Designing a minibinder against a LysR family transcriptional regulator

The target is a gammaproteobacterial LysR family regulator, possibly just one domain of it: MHWDDLRVFLAVAREGSISGGARRLNVQHSTVSRRLLQLEKDLGTRLLERKPSGYELTEAGEELKRSASRMELEFLDCEGALAGRTVSCVATCMSRPSTTWRRVS

The starting binder has 75 residues: PSPEEMKQALRDFARELGLELEDFDIEDMSDKDMDIFFEFMQYKMAGEELSEEFKEEVKQVIENLIEIIKAKKNN

Structure prediction before any mutation:
């Protein structure tokens, strides 16, 4: 299970449709469908059910939406903290060395 | 699954129905037909049997694709 697959799932869950998620991600409907199928296979459960009114999340889908949303926030928080670190000259291979003295205590 | 695996599963099902579905472009499908195709794949990947009602929906998707292929050949 890859984070990129969770990101795709979140877009669909938030838009309420596969086609809506595809438009938000600027990818084809088939690409989103394939990634969702792989995610369901990896987890061993369905996350989406087709209904006359559109797609609904299963119970597992609702749980994943909550968990993935929290993971997204933690990932963004982590990126912010690391970008703010003071870095010694030993790690000058990074693409932005000018941030060397920005440390969050 | 790969796009080729998805297409093969649908073509195999078409053959079970007595239809011959040639190679097709997944992106030619309407959003509605893609949603039916997605559900078809959910059943196939789980090894589940399709209801007779749902089989009719999938048959319609196959027939729509056959018509799209015919239209492309006439152009």
């Amino acid at each position: 299970m890859h984070w990129d697959d969770l990101r795709v799932f979140l877009a669909v869950a938030r838009e309420g449709s596969i086609s809506g998620g595809a438009r938000r991600l600027n990818v084809q409907h088939s690409t989103v469908s394939r990634r969702l199928l792989q995610l369901e296979k990896d987890l061993g459960t369905r996350l989406l059910e087709r209904k006359p009114s559109g797609y609904e999340l299963t119970e597992a889908g609702e749980e994943l939406k909550r968990s993935a949303s929290r993971m997204e926030l933690e990932f963004l928080d982590c990126e912010g903290a690391l970008a703010g670190r003071t870095v010694s000259c030993v790690a000058t291979c990074m693409s932005r060395p000018s941030t060397t003295w920005r440390r969050v205590s | 699954p790969s796009p080729e695996e998805m297409k093969q599963a649908l073509r195999d099902f078409a053959r079970e129905l007595g239809l011959e579905l040639e190679d097709f472009d997944i992106e030619d499908m309407s959003d509605k037909d893609m949603d039916i195709f997605f559900e078809f794949m959910q059943y196939k990947m789980a090894g589940e049997e399709l209801s007779e009602e749902f089989k009719e929906e999938v048959k319609q998707v196959i027939e729509n694709l056959i018509e799209i292929i015919k239209a492309k050949k006439n152009n």

The site centers on a target helix carrying His29, Ser30, Ser33, Arg34, Leu37 and Glu40. Target Leu37 joins Ile18, Leu48 and Tyr55 in a hydrophobic patch, with Arg46 and Arg50 offering positive charges nearby. The binder lays its second helix across this surface, supported by its other helices and loops.

All structures and binding effects here are inferred by computation, not observed in experiments. Each candidate is made from, and compared with, the reference, meaning the best design so far, and substitutions always refer to the binder.

Candidate 1 carries I26L and E27D, and it comes out ahead in the prediction. Both sit in the loop before the binder's second helix. Leu26 rests against target Ser30, which isoleucine only grazes. Asp27 keeps the glutamate's hydrogen bond to Ser30 and adds bonds to target Gln28, His29 and the Ser30 backbone. A short carboxylate plausibly suits this start of a target helix, though either substitution could be responsible. Both are carried forward.

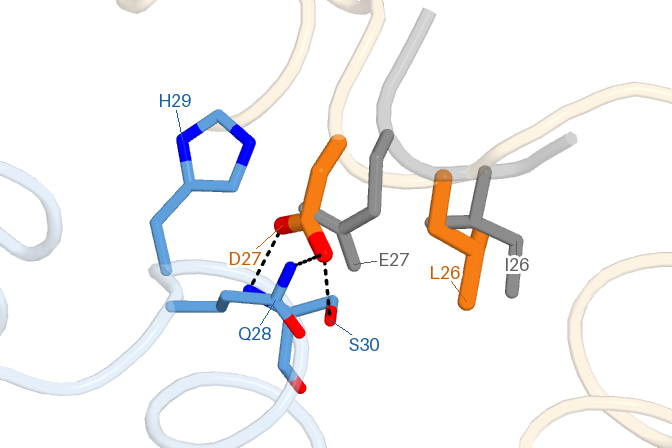
E27D and I26L beside target Gln28, His29 and Ser30, with old side chains gray, new ones orange and target residues blue. The close-ups each come from a single predicted structure, whose polar contacts are dashed; the discussion ignores those that don't recur across predictions.

Candidate 2, with P1N and E48S, gives a large predicted loss. In the reference, binder Pro1 lies against target Leu37, and binder Glu48 forms a salt bridge from a loop to target Arg46. The substitutions remove a nonpolar ring and a negative charge. The variant cannot be placed reliably on the target, so its contacts are unknown.

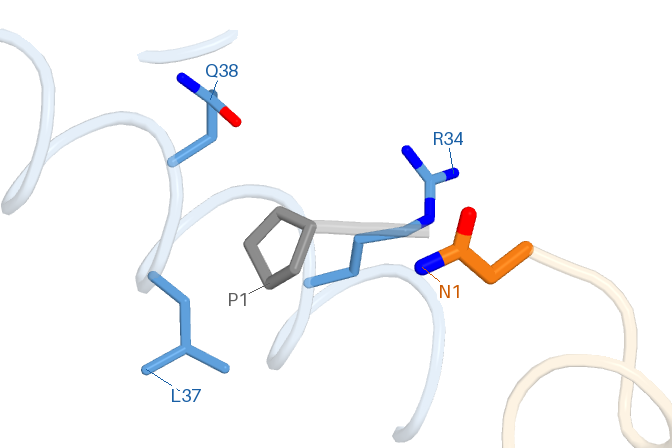
P1N, overlaid on the earlier pose, near target Arg34, Leu37 and Gln38.

Candidate 3 combines D27N and F54W and is computed to be unfavorable. Binder Asn27 still hydrogen-bonds to target Gln28 and Ser30 but loses His29 and the Ser30 backbone. In the binder's third helix, Trp54 leans on target Arg50 more fully than phenylalanine does, and binder Tyr43 gains contact with target Arg46. The added packing may fail to repay the loss of the carboxylate, or the tryptophan may have its own cost.

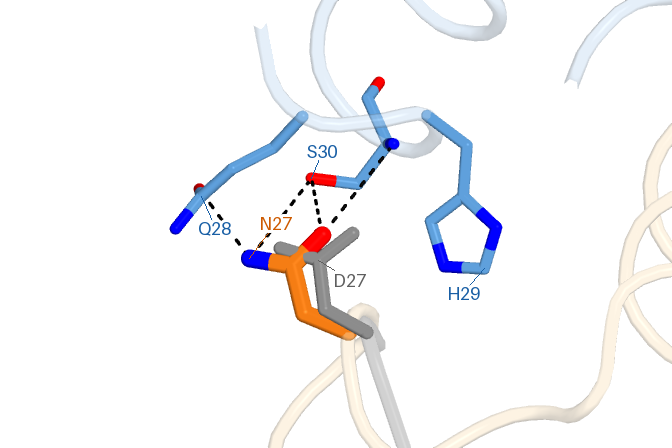
D27N with target Gln28, His29 and Ser30.

Candidate 4 introduces L26Y, D27E, F38M and E48A, which together are predicted to destabilize the complex greatly. No dependable arrangement emerges. In the reference, binder Phe38 reaches from the second helix to target Ile18, Ser33, Leu36, Leu37, Leu48 and Tyr55. That ring becomes a flexible chain, the loop facing target Ser30 grows bulkier, and target Arg46 loses its acidic partner, so the blame cannot be assigned.

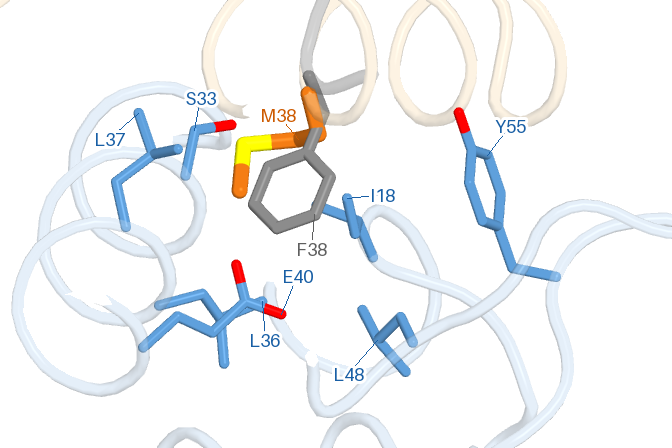
F38M among target Ile18, Leu37, Leu48 and Tyr55.

Candidate 5, with I36V and Y43H, brings a predicted gain. Both positions lie in the binder's second helix at the rim of the interface. Before and after, residue 36 only brushes target Arg50 and residue 43 only brushes target Arg46, so these contacts do not explain the result. This candidate becomes the reference.

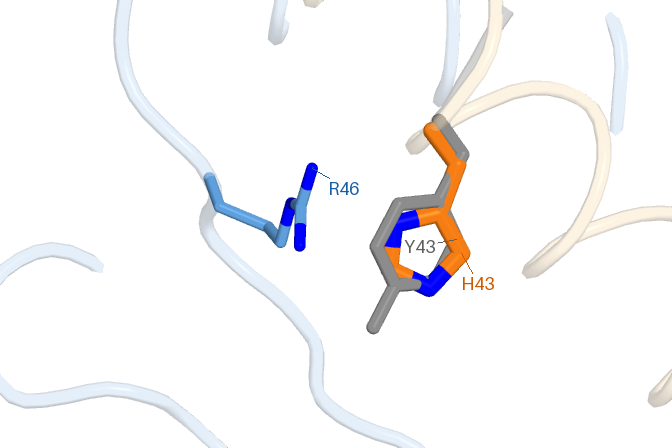
Y43H beside target Arg46.

Candidate 6 pairs D27G with D35N and comes out far behind in the prediction. In the current reference, binder Asp27 touches target Gln28 and hydrogen-bonds to Ser30, whereas glycine holds no lasting contact and probably loosens the loop. In the second helix, binder Asn35 keeps the aspartate's packing and backbone hydrogen bond with target Tyr55. The visible damage is at position 27, but the lost charge at 35 may also matter.

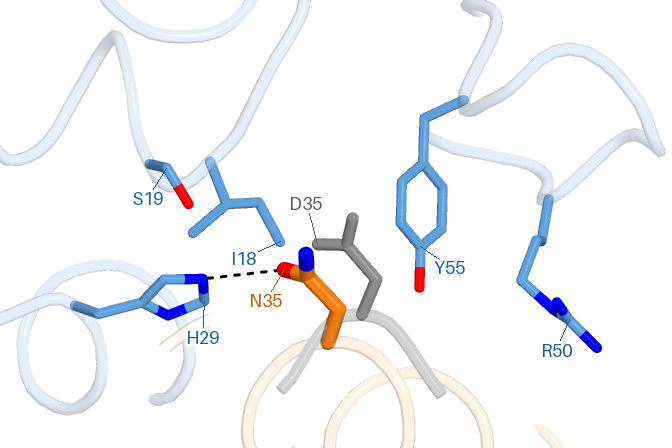
D35N near target His29, Arg50 and Tyr55.

Candidate 7 carries M34E, F38M, M41Y and F54L, and the predicted loss is large. In the reference, binder Met34 lies on target His29 and Ser30, Phe38 and Met41 cover target Leu37, and Phe54 skims target Arg50. The variant's position on the target is uncertain. Adding a charge and reshaping the side chains along the binder's main nonpolar face may spoil its fit.

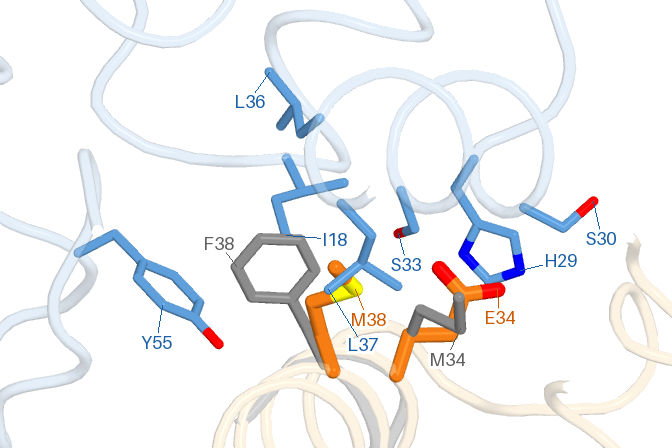
F38M and M34E, overlaid on the earlier pose, with target His29, Ser30, Leu37 and Tyr55.

Candidate 8, with F54H and E57Q in the third helix, is predicted to destabilize the complex. Binder residue 54 remains marginal to target Arg50, while the salt bridge from binder Glu57 to that arginine becomes a hydrogen bond from glutamine. An amide can keep a contact while giving up the charge attraction, which is the likelier cost here.

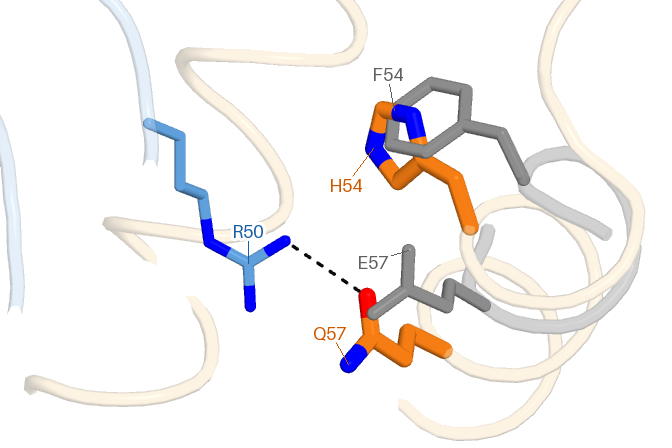
E57Q and F54H around target Arg50.

Candidate 9 combines P3D, M34Y, V36I and Q42R and is computed to be strongly unfavorable. Binder Asp3 replaces proline's packing on target Arg34 with a salt bridge and bonds to target Ser30. Binder Tyr34 extends to target Ile18 and Ser33, and residue 36 stays peripheral. Binder Arg42 turns glutamine's hydrogen bond with target Glu40 into a salt bridge, but brings its positive charge close to target Arg46. Elsewhere, binder Asp31 gains a salt bridge to target Arg23, while binder Met6 loses target Arg34 and Leu37. Repulsion and lost packing may outweigh the new interactions.

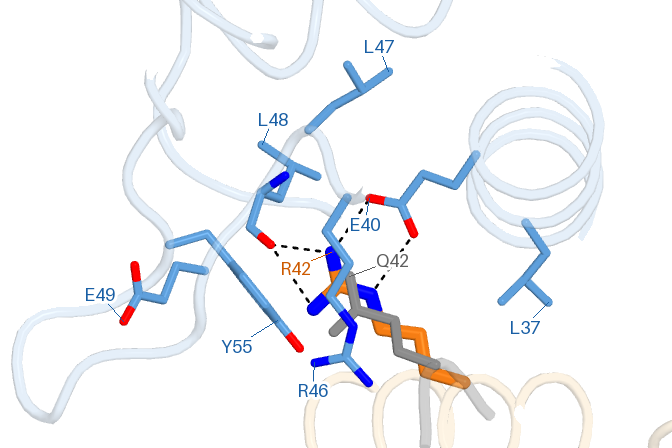
Q42R with target Glu40, Arg46 and Leu48.

Candidate 10, with L19K and F54L, leaves the prediction essentially unchanged. Binder loop residue 19 has no persistent target contact in either form, and Leu54 grazes target Arg50 as phenylalanine does. The aromatic ring at 54 appears dispensable. Neither substitution is kept from this candidate.

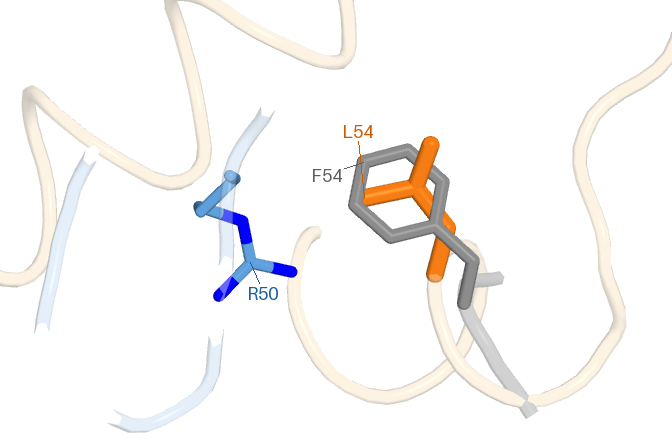
F54L beside target Arg50.

Candidate 11 places P3Q and M6I in the first helix and comes out behind in the prediction. Binder Gln3 scarcely reaches target Arg34, on which proline rests. Binder Ile6 retains Arg34 but loses methionine's contact with target Leu37, perhaps because the shorter, branched chain cannot span both.

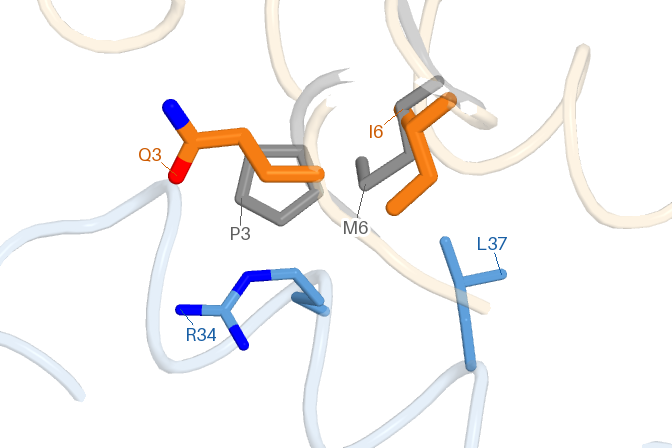
M6I and P3Q with target Arg34 and Leu37.

Candidate 12 carries D35Q and E48I, for a large predicted loss. Binder Asp35, which sits against target Tyr55, becomes longer and neutral, and isoleucine at 48 cannot form the salt bridge to target Arg46. There is no trustworthy model of this complex. Candidates 2 and 4 also lack binder Glu48 and fare likewise, which suggests that its charge helps position the binder.

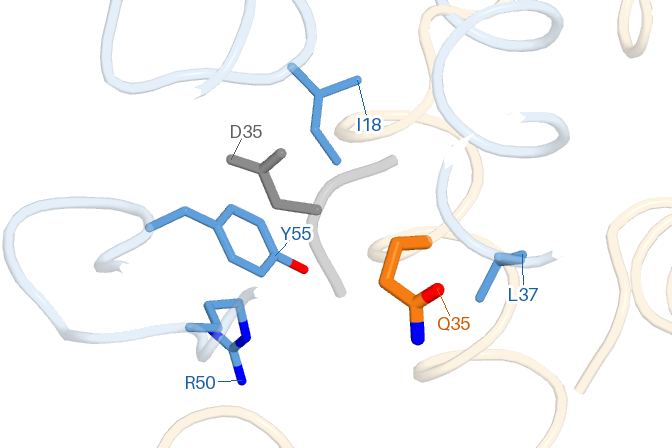
D35Q, overlaid on the earlier pose, near target Ile18, Arg50 and Tyr55.

Candidate 13 introduces P1E, D35N, E39Q and F54E and is predicted to destabilize the complex severely. Binder Glu1 trades packing on target Leu37 for a backbone hydrogen bond to Gln38. Binder Asn35 keeps its contacts with target Tyr55, while Glu54 has no stable partner on the target. Binder Gln39 hydrogen-bonds to target Arg50 and Tyr55 but gives up the salt bridge to Arg50. As in candidate 8, an amide may be a poor replacement for an acid facing this arginine.

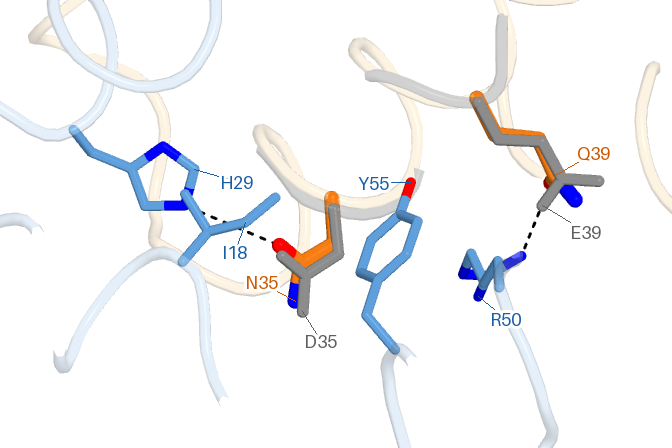
D35N and E39Q with target His29, Arg50 and Tyr55.

Candidate 14, with P1A and D27H, falls far behind in the prediction. Binder Ala1 leaves target Leu37 for a backbone hydrogen bond to Gln38. Binder His27 preserves the contacts with target Gln28 and Ser30, but without a negative charge. Either the missing proline ring or the missing carboxylate could account for the result.

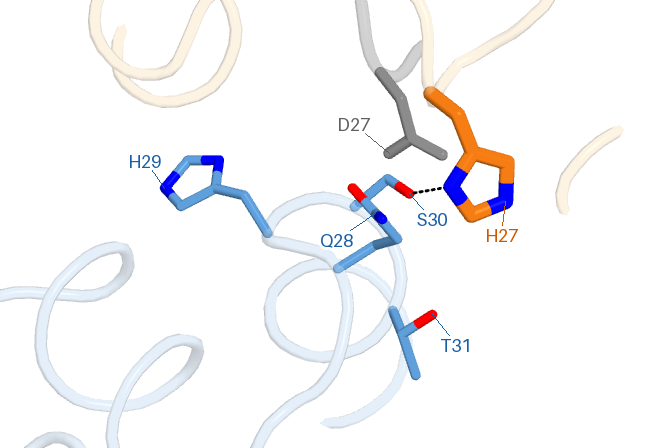
D27H beside target Gln28, His29 and Ser30.

Candidate 15 combines D33N, V36I, F38L and F54L and is computed to be favorable. Binder Leu38 keeps target Ser33, Leu37 and Tyr55 but no longer reaches Ile18, Leu36 or Leu48. Binder residue 33 stays off the interface, and residues 36 and 54 remain at the fringe of target Arg50. The contacts offer no clear explanation, although a smaller residue at 38 might let the helix settle more comfortably. All four substitutions enter the reference, returning position 36 to isoleucine.

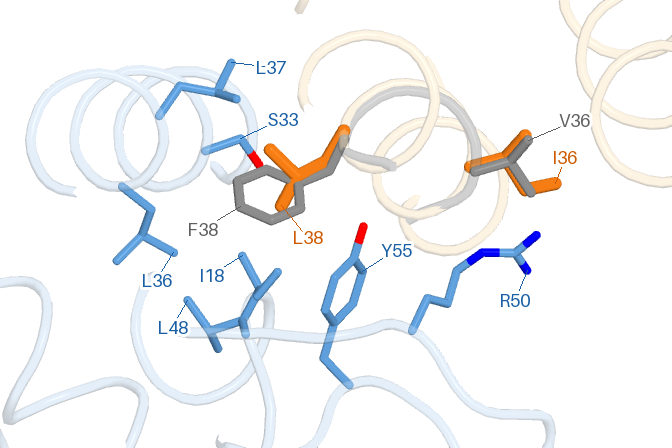
F38L and V36I with target Ser33, Leu37, Arg50 and Tyr55.

Candidate 16 carries D35E, I36M, Q42N and E57L, and it shows a large predicted loss. In the reference, binder Asp35 bonds to target His29 and Tyr55, and binder Gln42 links target Glu40 with the Leu48 backbone. Lengthening one and shortening the other could misalign these bonds. Binder Leu57 cannot form a salt bridge with target Arg50, which Ile36 hardly touches. With no reliable placement of the variant, these causes remain conjecture.

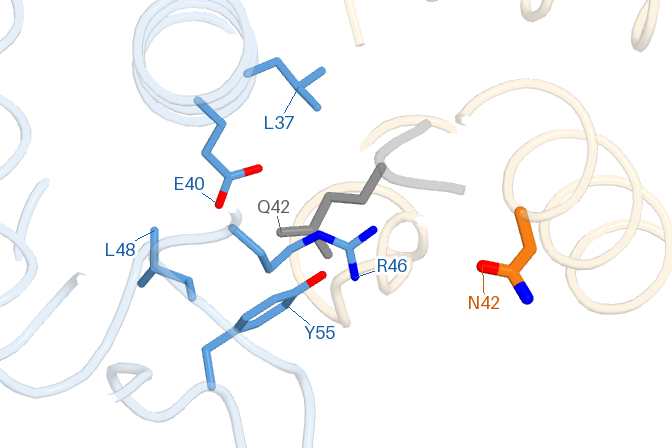
Q42N, overlaid on the earlier pose, near target Glu40, Arg46 and Leu48.

The best design overall is candidate 15, which comes out far ahead of the start in the prediction and has a confidently modelled interface. It differs from the start by I26L, E27D, D33N, F38L, Y43H and F54L.

Its sequence is: PSPEEMKQALRDFARELGLELEDFDLDDMSDKNMDIFLEFMQHKMAGEELSEELKEEVKQVIENLIEIIKAKKNN

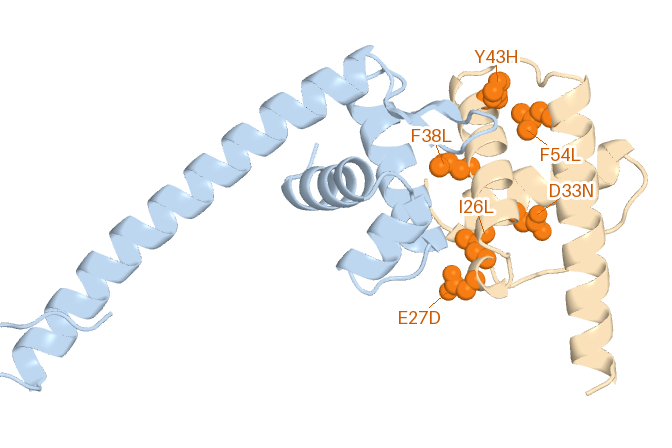
The whole final complex, with the target pale blue, the binder pale orange and side chains that differ from the start as orange spheres.

The predictions favor a binder with a nonpolar center flanked by acids, though every candidate changes several residues, so single-position preferences are inferences. Binder Pro1, Met6, Leu38, Met41 and Met45 cover target Leu37, while Pro3 rests on target Arg34 and Met34 on target His29 and Ser30. Leucine suffices at 38. Near target residues 28 to 30, the favored binder has leucine at 26 and aspartates at 27, 31 and 35. Across the site, binder Gln42 supplies neutral hydrogen bonds, Glu48 pairs with target Arg46, and Glu39 and Glu57 pair with target Arg50.

The predictions disfavor candidates that neutralize the acids at binder positions 27, 35, 39, 48 or 57, replace Pro1, Pro3, Met6 or Met34, or put a positive charge beside target Arg46. Binder positions 19, 33, 36, 43 and 54 leave more room for variation. Extra contacts alone are a poor guide, and the predictions tend to favor keeping the charge pairs and the packing around target Leu37 intact.